Target, a bacterial ArsR family transcriptional regulator: MMDRSQVEKISKALADETRLMIFEAISGKAEMNCGEIVELRGITPATVSHHLKILQEAGLIECHRSGQFVYSSALRNTIKEYTRALSRMARGGKSSSSRRVSMRGH

Starting binder, a 118-residue nanobody (VHH): QVQLVESGGGLVRPGGSLRLSCAASGSISSISSMGWYRQAPGKQRELVARIFAGGVKNYADSVKGRFTISRDNAKNAVYLQMNSLKPEDTAVYYCNAKVSDLSWDEYWGQGTQVTVSS

Predicted complex (target, then binder):
């Protein structure tokens, strides 16, 4: 089960509009050439590398070199576990007796 | 620029345990993840476990619940605790490190043999 520290690291990695856009683009393909990401408006190659580093360190993507190109792919199990952890936190670990609690009011 | 030194392989009986170690040296500040791969005779190399700099861990389905990857940041080392070993786990195990600088290179250890046999 993903712990609070891992949840924090992933949350910080996703807390940037450019990184969300990059993660979404990579997730929409089986594998994406990192050069394809460079052409986003307002993004230099160095800026793309910075964002990919943050995403990879959080375990959201994996990059590898093949010849002259660097390819990225999403690690879907990470985001799946992250969303499950957030849902669990939002429930506060409560038991399934929530219907009786709501009938009490306060 | 990253060197990986593996240790801990050997011969064990089914149901036994081994702990593999991999120490990283050189330009280690750029390492974004480290992990273990294995290759059995006549098979392709496969991921066993990987730990990312942020602490997220990823396991192959075949080892979940039996193997545990961990990291010691002070020693720049990763470990693979392998419990409940099966003959199917027999392979050469390779340590791998990925960097996230502009090179996006990865580095491999020389491999350590794990043999599970009665």

The site spanned target helices (Q6, I10, L52, K53, Q56, E57), strands (E62, C63, R65, V70) and loops (G59, L75). At the start, the binder's CDR1 touched target Q56 through S32, while CDR2 lay across target Q6, I10, E57, G59 and L75. CDR3 formed salt bridges to target E62 and R65 and set its W104 against target L52, C63 and V70.

Numbering is sequential along each chain and follows no antibody scheme. All structures and outcomes here were predicted by modelling, and none was checked by experiment. Each trial was made from, and compared with, the best design at that point, called the reference.

## Trial 1: L102F

L102F was predicted to be neutral for binding. In CDR3, L102 had only grazed target S49, whereas the larger ring rested against target A46 and S49. The added contact brought no clear benefit, suggesting that this small, partly polar patch offered little to a hydrophobic group. The starting design remained the reference.

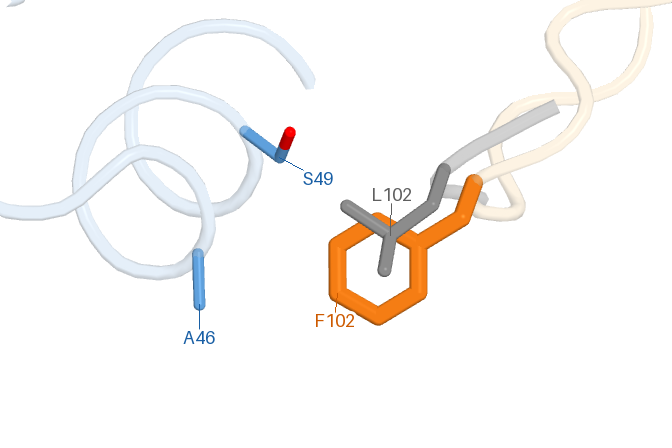
L102F near target A46 and S49, with the old side chain gray, the new one orange and target residues blue. Here and below, any dashes link polar atoms that lie close in one sampled model; the text goes by what most predictions agree on, which may be fewer bonds.

## Trial 2: G54A

Predicted binding after G54A was better than that of the reference. This CDR2 position kept its backbone-to-backbone hydrogen bond with target E57, and the new methyl group nestled against target K9 and A58. It probably filled a small gap without disturbing the backbone pairing. G54A was carried forward.

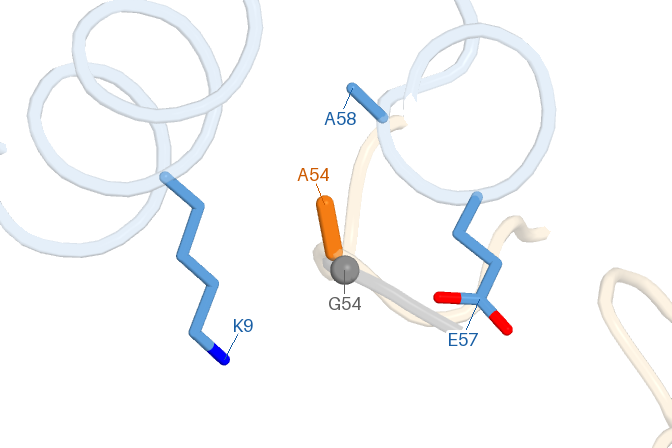
G54A with target K9, E57 and A58.

## Trial 3: S100H+W104Y

Judged against the reference, S100H+W104Y conferred no real change in modelled binding. In CDR3, H100 kept serine's contact with target K53, reached L52 and hydrogen-bonded to Q56. The smaller Y104 held target C63 and V70 but gave up tryptophan's contacts with S49, L52 and K53. A gain at one position may have offset a loss at the other. Neither substitution was kept.

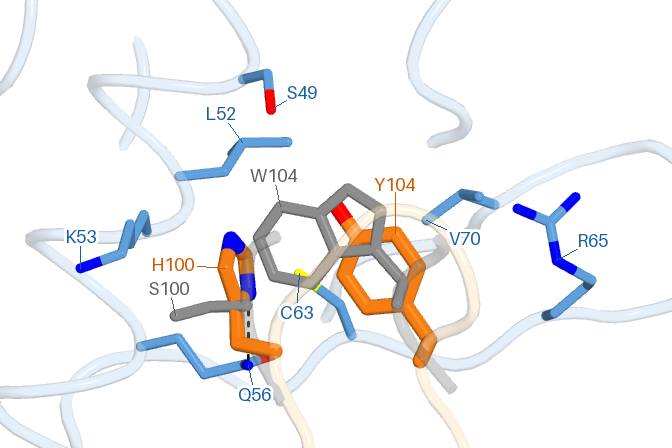
S100H+W104Y with target S49, L52, K53, Q56, C63, R65 and V70.

## Trial 4: G55L+S103D

The G55L+S103D variant was predicted to lose a great deal of affinity. The backbones of binder G55 (CDR2) and S103 (CDR3) had hydrogen-bonded to target Q6 and R65, respectively. The variant could not be placed reliably on the target, so its contacts were unknown. Leucine may have strained a turn suited to glycine, but aspartate could also have been responsible. Both were discarded.

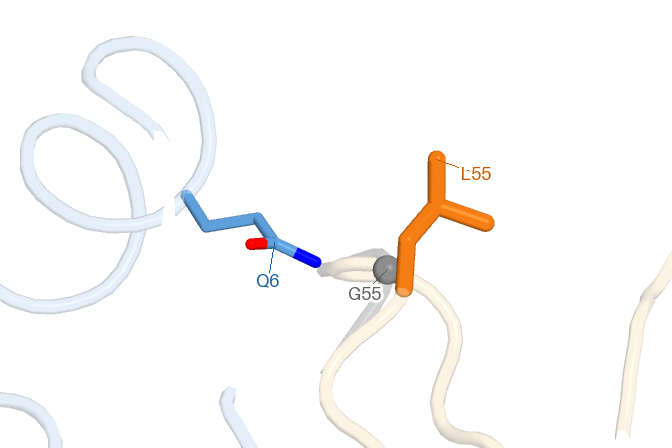
G55L with target Q6.

## Trial 5: R50I+G55N

Owing to R50I+G55N, both in CDR2, the modelled complex weakened. Binder R50 had lightly touched target E62, while I50 made no lasting contact. Binder N55 preserved the backbone hydrogen bond to target Q6. Losing either a positive charge near the glutamate or glycine's backbone freedom could explain the result, and the reference stood.

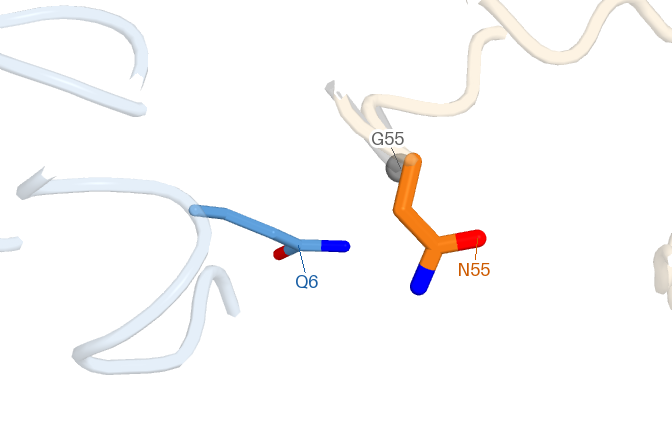
G55N with target Q6.

## Trial 6: A53K

As a result of A53K, predicted affinity was gained. This CDR2 alanine had rested against target E57, and lysine kept that contact while adding a salt bridge to the same residue. The new charge also lay near the target's own K53, but the attraction apparently outweighed the repulsion. A53K joined G54A in the reference.

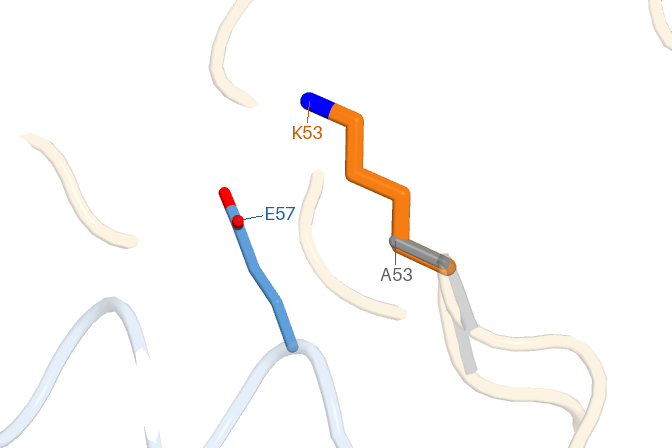
A53K with target E57.

## Trial 7: I28T+K57I+L102E

I28T+K57I+L102E was computed to be favorable for binding. None of the three original residues had a stable target contact in the reference. Afterwards, T28 in CDR1 still had none, I57 in CDR2 brushed target Q6, and E102 in CDR3 made a backbone hydrogen bond to target R65. Binder V99 gained a backbone hydrogen bond to target Q56, while binder G55 lost its bond to target Q6.

An acidic residue near that arginine may have helped seat CDR3, although no substitution could be credited individually. All three were carried forward.

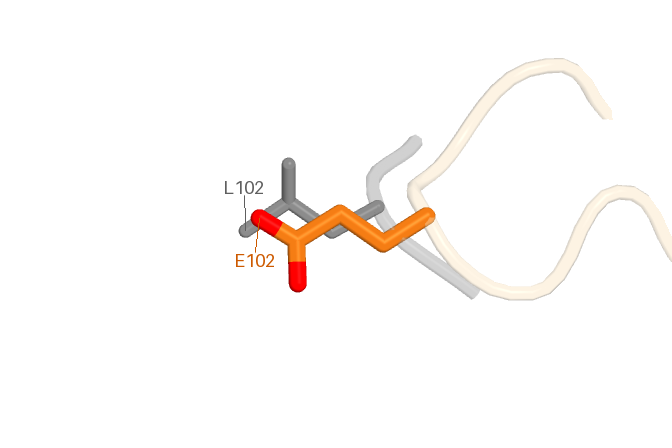
L102E, with no target residue near enough to be drawn.

## Trial 8: S103G

After S103G, predicted binding was worse than that of the reference. The backbone hydrogen bond from this CDR3 position to target R65 survived, but the one from binder V99 to target Q56 disappeared. Glycine may have loosened the loop, making its bound shape more costly to adopt. S103 was retained.

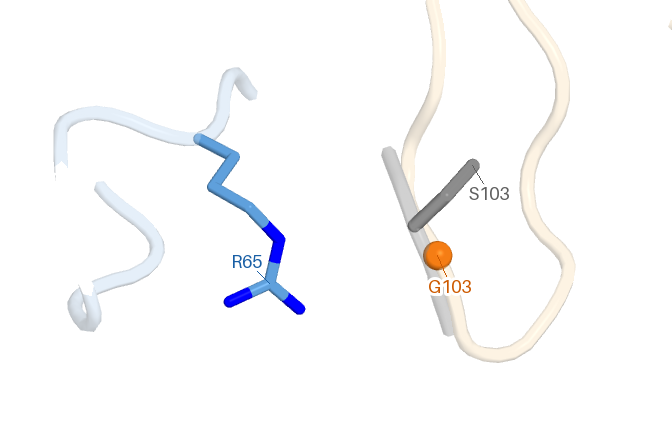
S103G with target R65.

## Trial 9: S100K

Compared with the reference, S100K conferred greatly diminished binding in the model. In CDR3, S100 had touched target K53 and hydrogen-bonded to E57. Lysine contacted both and formed a salt bridge with target E57, yet binder S32 lost its contact with that glutamate and binder V99 its bond to target Q56.

The long, charged side chain probably crowded a region already holding both the binder's K53 and the target's K53. A new salt bridge was not enough, and the substitution was dropped.

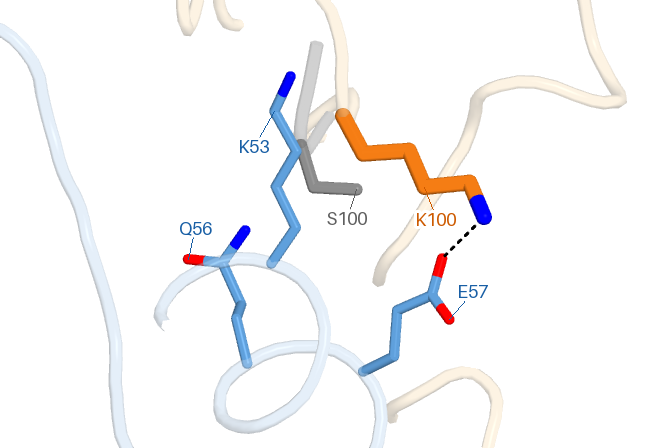
S100K with target K53, Q56 and E57.

## Trial 10: N58A

The N58A variant lost predicted affinity for the target. In CDR2, N58 had hydrogen-bonded to target N77, whereas alanine, lacking the amide, made no persistent contact. The bond from binder V99 to target Q56 also went. The polar side chain seemed useful even at the rim of the site, and N58 stayed.

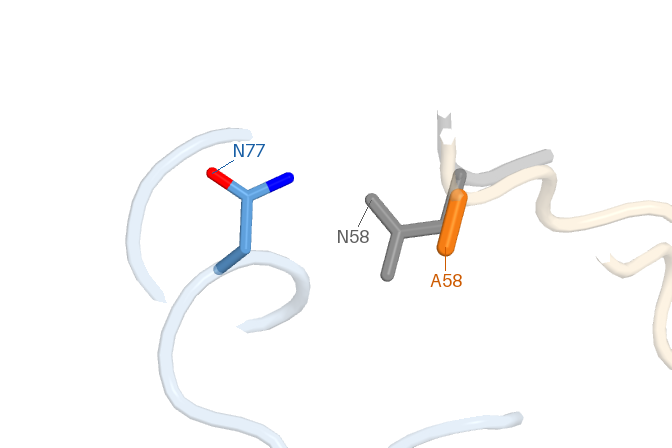
N58A with target N77.

## Trial 11: K98H

With K98H, the complex was predicted to weaken. This CDR3 lysine had lain against target E62, formed a salt bridge with it and hydrogen-bonded to the backbone of target C63. Histidine kept only the packing. Being shorter and mostly uncharged, it presumably could not replace lysine's terminal amine. The reference was unchanged.

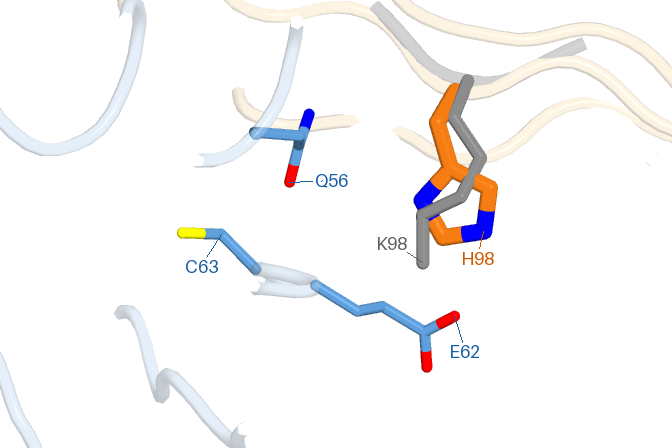
K98H with target Q56, E62 and C63.

## Trial 12: S103E

As a result of S103E, computed affinity was lost. The CDR3 backbone still bonded to target R65, but the glutamate formed no salt bridge with it. Binder V99 lost its bond to target Q56, and the hydrogen bond from binder S100 moved from target E57 to Q56. Together with S103G, this suggested that serine supported the loop's arrangement better than either a missing side chain or a long acidic one. S103 was again retained.

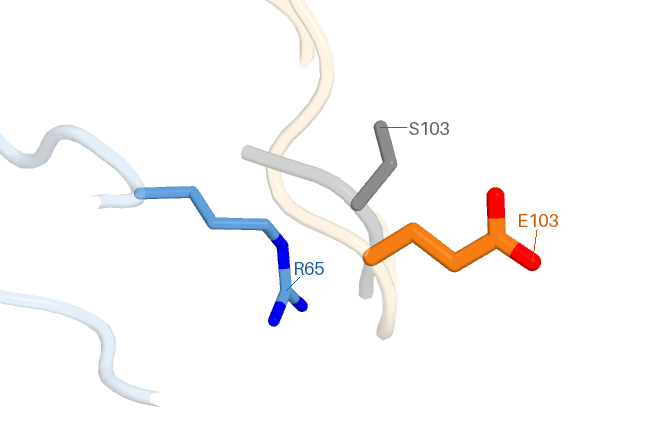
S103E with target R65.

## Trial 13: V56F+I57L

V56F+I57L was neutral for predicted binding. In CDR2, V56 had touched target I10, while F56 instead reached target M2, T78 and E81. Binder L57, like isoleucine, only skimmed target Q6. Elsewhere, binder K53 gained a backbone bond to target E57, but binder A54 lost contact with target K9 and binder K98 lost its salt bridge. The interface seemed to trade some contacts for others, and the pair was not adopted.

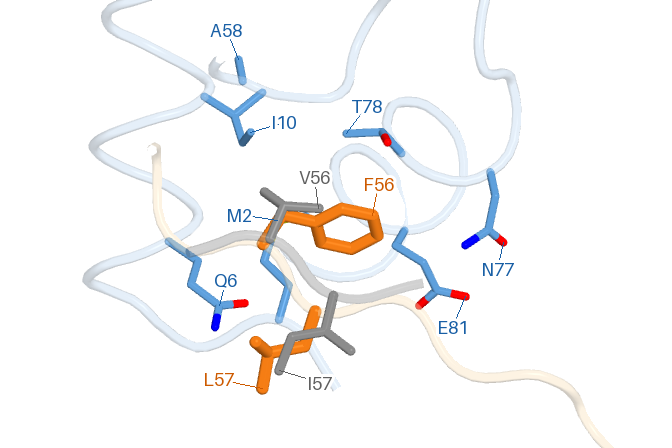
V56F+I57L with target M2, Q6, I10, A58, N77, T78 and E81.

## Trial 14: E102P+S103G+W104F

Modelled binding after E102P+S103G+W104F fell below that of the reference. In CDR3, P102 lost the backbone hydrogen bond to target R65, while G103 kept its own. Binder F104 still covered target L52, C63 and V70 but no longer reached K53 or Q56. Since S103G had been unfavorable alone, the cost of the rigid proline or the smaller ring could not be established. None was kept.

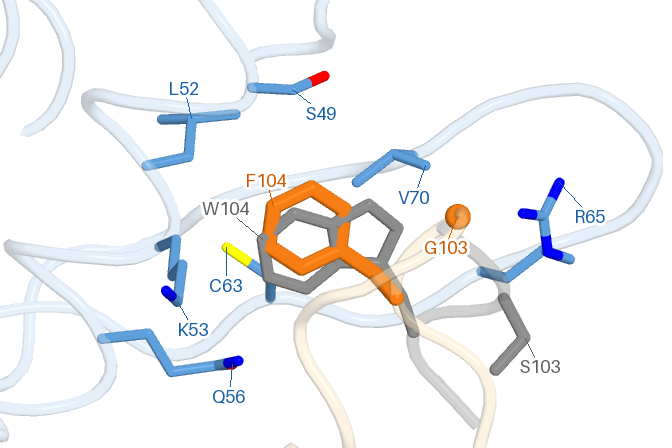
S103G+W104F with target S49, L52, K53, Q56, C63, R65 and V70.

## Trial 15: S33A+E106D

Judged against the reference, S33A+E106D conferred improved predicted binding. Neither position 33 in CDR1 nor 106 in CDR3 held a stable target contact before or after. Binder F52 gained contact with target Q56, and binder G55 and V56 regained theirs with target Q6 and T78. Binder K98 lost its salt bridge, and S100 its hydrogen bond to target E57.

These shifts did not clearly explain the gain, which may have come indirectly from loop shape. Both substitutions entered the reference.

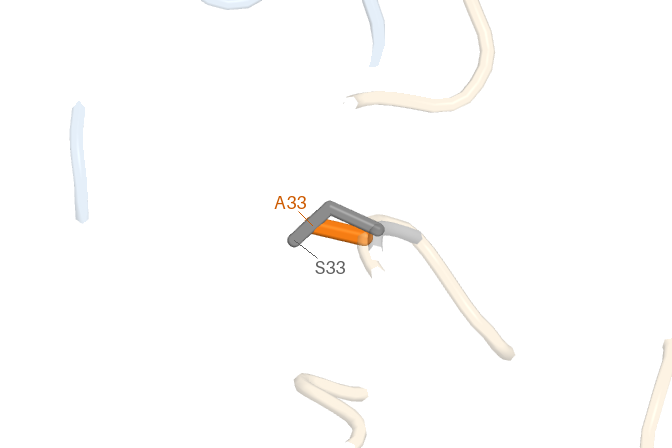
S33A, with no target residue near enough to be drawn.

## Trial 16: R50N+E102D

The R50N+E102D variant was computed to lose affinity. By now R50 in CDR2 formed a salt bridge with target E62, which the shorter, neutral asparagine hardly reached. In CDR3, D102 preserved the backbone bond to target R65. The missing salt bridge was a plausible cause, consistent with trial 5, although R50 was never substituted alone. The reference stood.

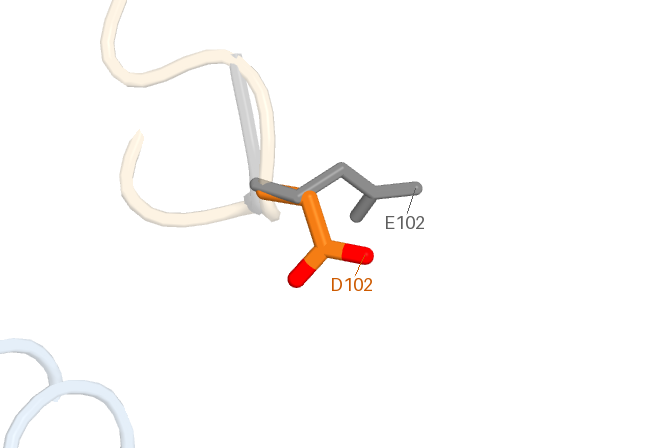
E102D, with no target residue near enough to be drawn.

## Trial 17: S32Q+K98R+W104Y

Owing to S32Q+K98R+W104Y, the predicted complex weakened sharply. In CDR1, Q32 touched target E57 but lost serine's hydrogen bond and packing with target Q56. In CDR3, R98 formed a salt bridge with target E62 but gave up lysine's contacts with Q56 and the C63 backbone. Binder Y104 kept target C63 and V70 while losing L52 and K53.

W104Y had been tolerated alongside S100H, so the disruption around target Q56 may have mattered more. All three were discarded.

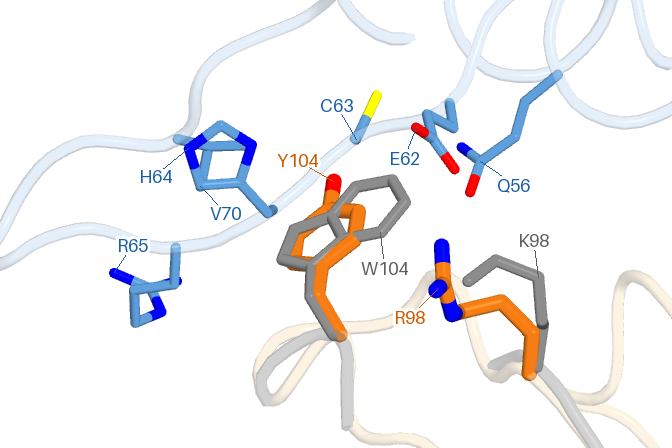
K98R+W104Y, with the old binder laid onto the new pose, near target Q56, E62, C63, H64, R65 and V70.

## Trial 18: S32G+K98R+E102H

As a result of S32G+K98R+E102H, much predicted affinity was lost. In CDR1, G32 lost serine's hold on target Q56 and only grazed E57. In CDR3, R98 kept the contacts with target Q56 and the C63 backbone and formed a salt bridge with E62, while H102 kept the backbone bond to target R65.

Removing serine's hydroxyl was a plausible cause, but K98R was also shared with trial 17, and the lost negative charge at binder position 102 may have contributed. None was carried forward.

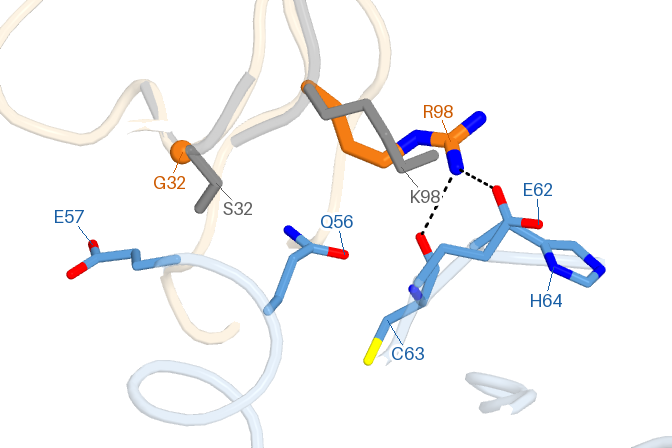
S32G+K98R with target Q56, E57, E62, C63 and H64.

## The resulting design

The best design was the reference set in trial 15, carrying I28T+S33A+A53K+G54A+K57I+L102E+E106D. It was predicted to bind far better than the start, and its interface was modelled with confidence.

Final sequence: QVQLVESGGGLVRPGGSLRLSCAASGSTSSISAMGWYRQAPGKQRELVARIFKAGVINYADSVKGRFTISRDNAKNAVYLQMNSLKPEDTAVYYCNAKVSDESWDDYWGQGTQVTVSS

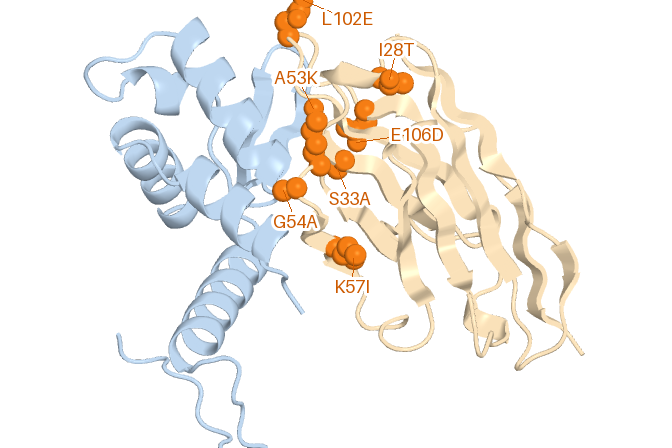
The whole final complex, with the target pale blue, the binder pale orange and side chains that differ from the start as orange spheres.

## What this target wanted from a binder

The clearest preferences were in CDR2, where the predictions favored a lysine at binder position 53 to pair with target E57 and an alanine at 54 to fit against target K9 and A58. Binder F52 supplied an aromatic surface for target Q56, G59 and L75. A positive R50 near target E62 and a polar N58 also appeared useful.

Around target Q56, the favored designs kept a small hydrogen-bonding S32 and a K98 long enough to reach the target's C63 backbone. Binder V99 bonded through its backbone to target Q56, as binder E102 and S103 did to target R65. Binder W104 covered target L52, K53, C63 and V70, and no variant with a smaller ring there did better.

The predictions argued against lysine at binder position 100, histidine at 98, alanine at 58, and glycine or glutamate at 103. Replacing binder S32, R50 or G55, or introducing R98, also fared poorly, though only in combinations. Overall, they favored modest additions that preserved the backbone hydrogen bonds of CDR3, while extra aromatic bulk at binder positions 56 and 102 brought no evident gain.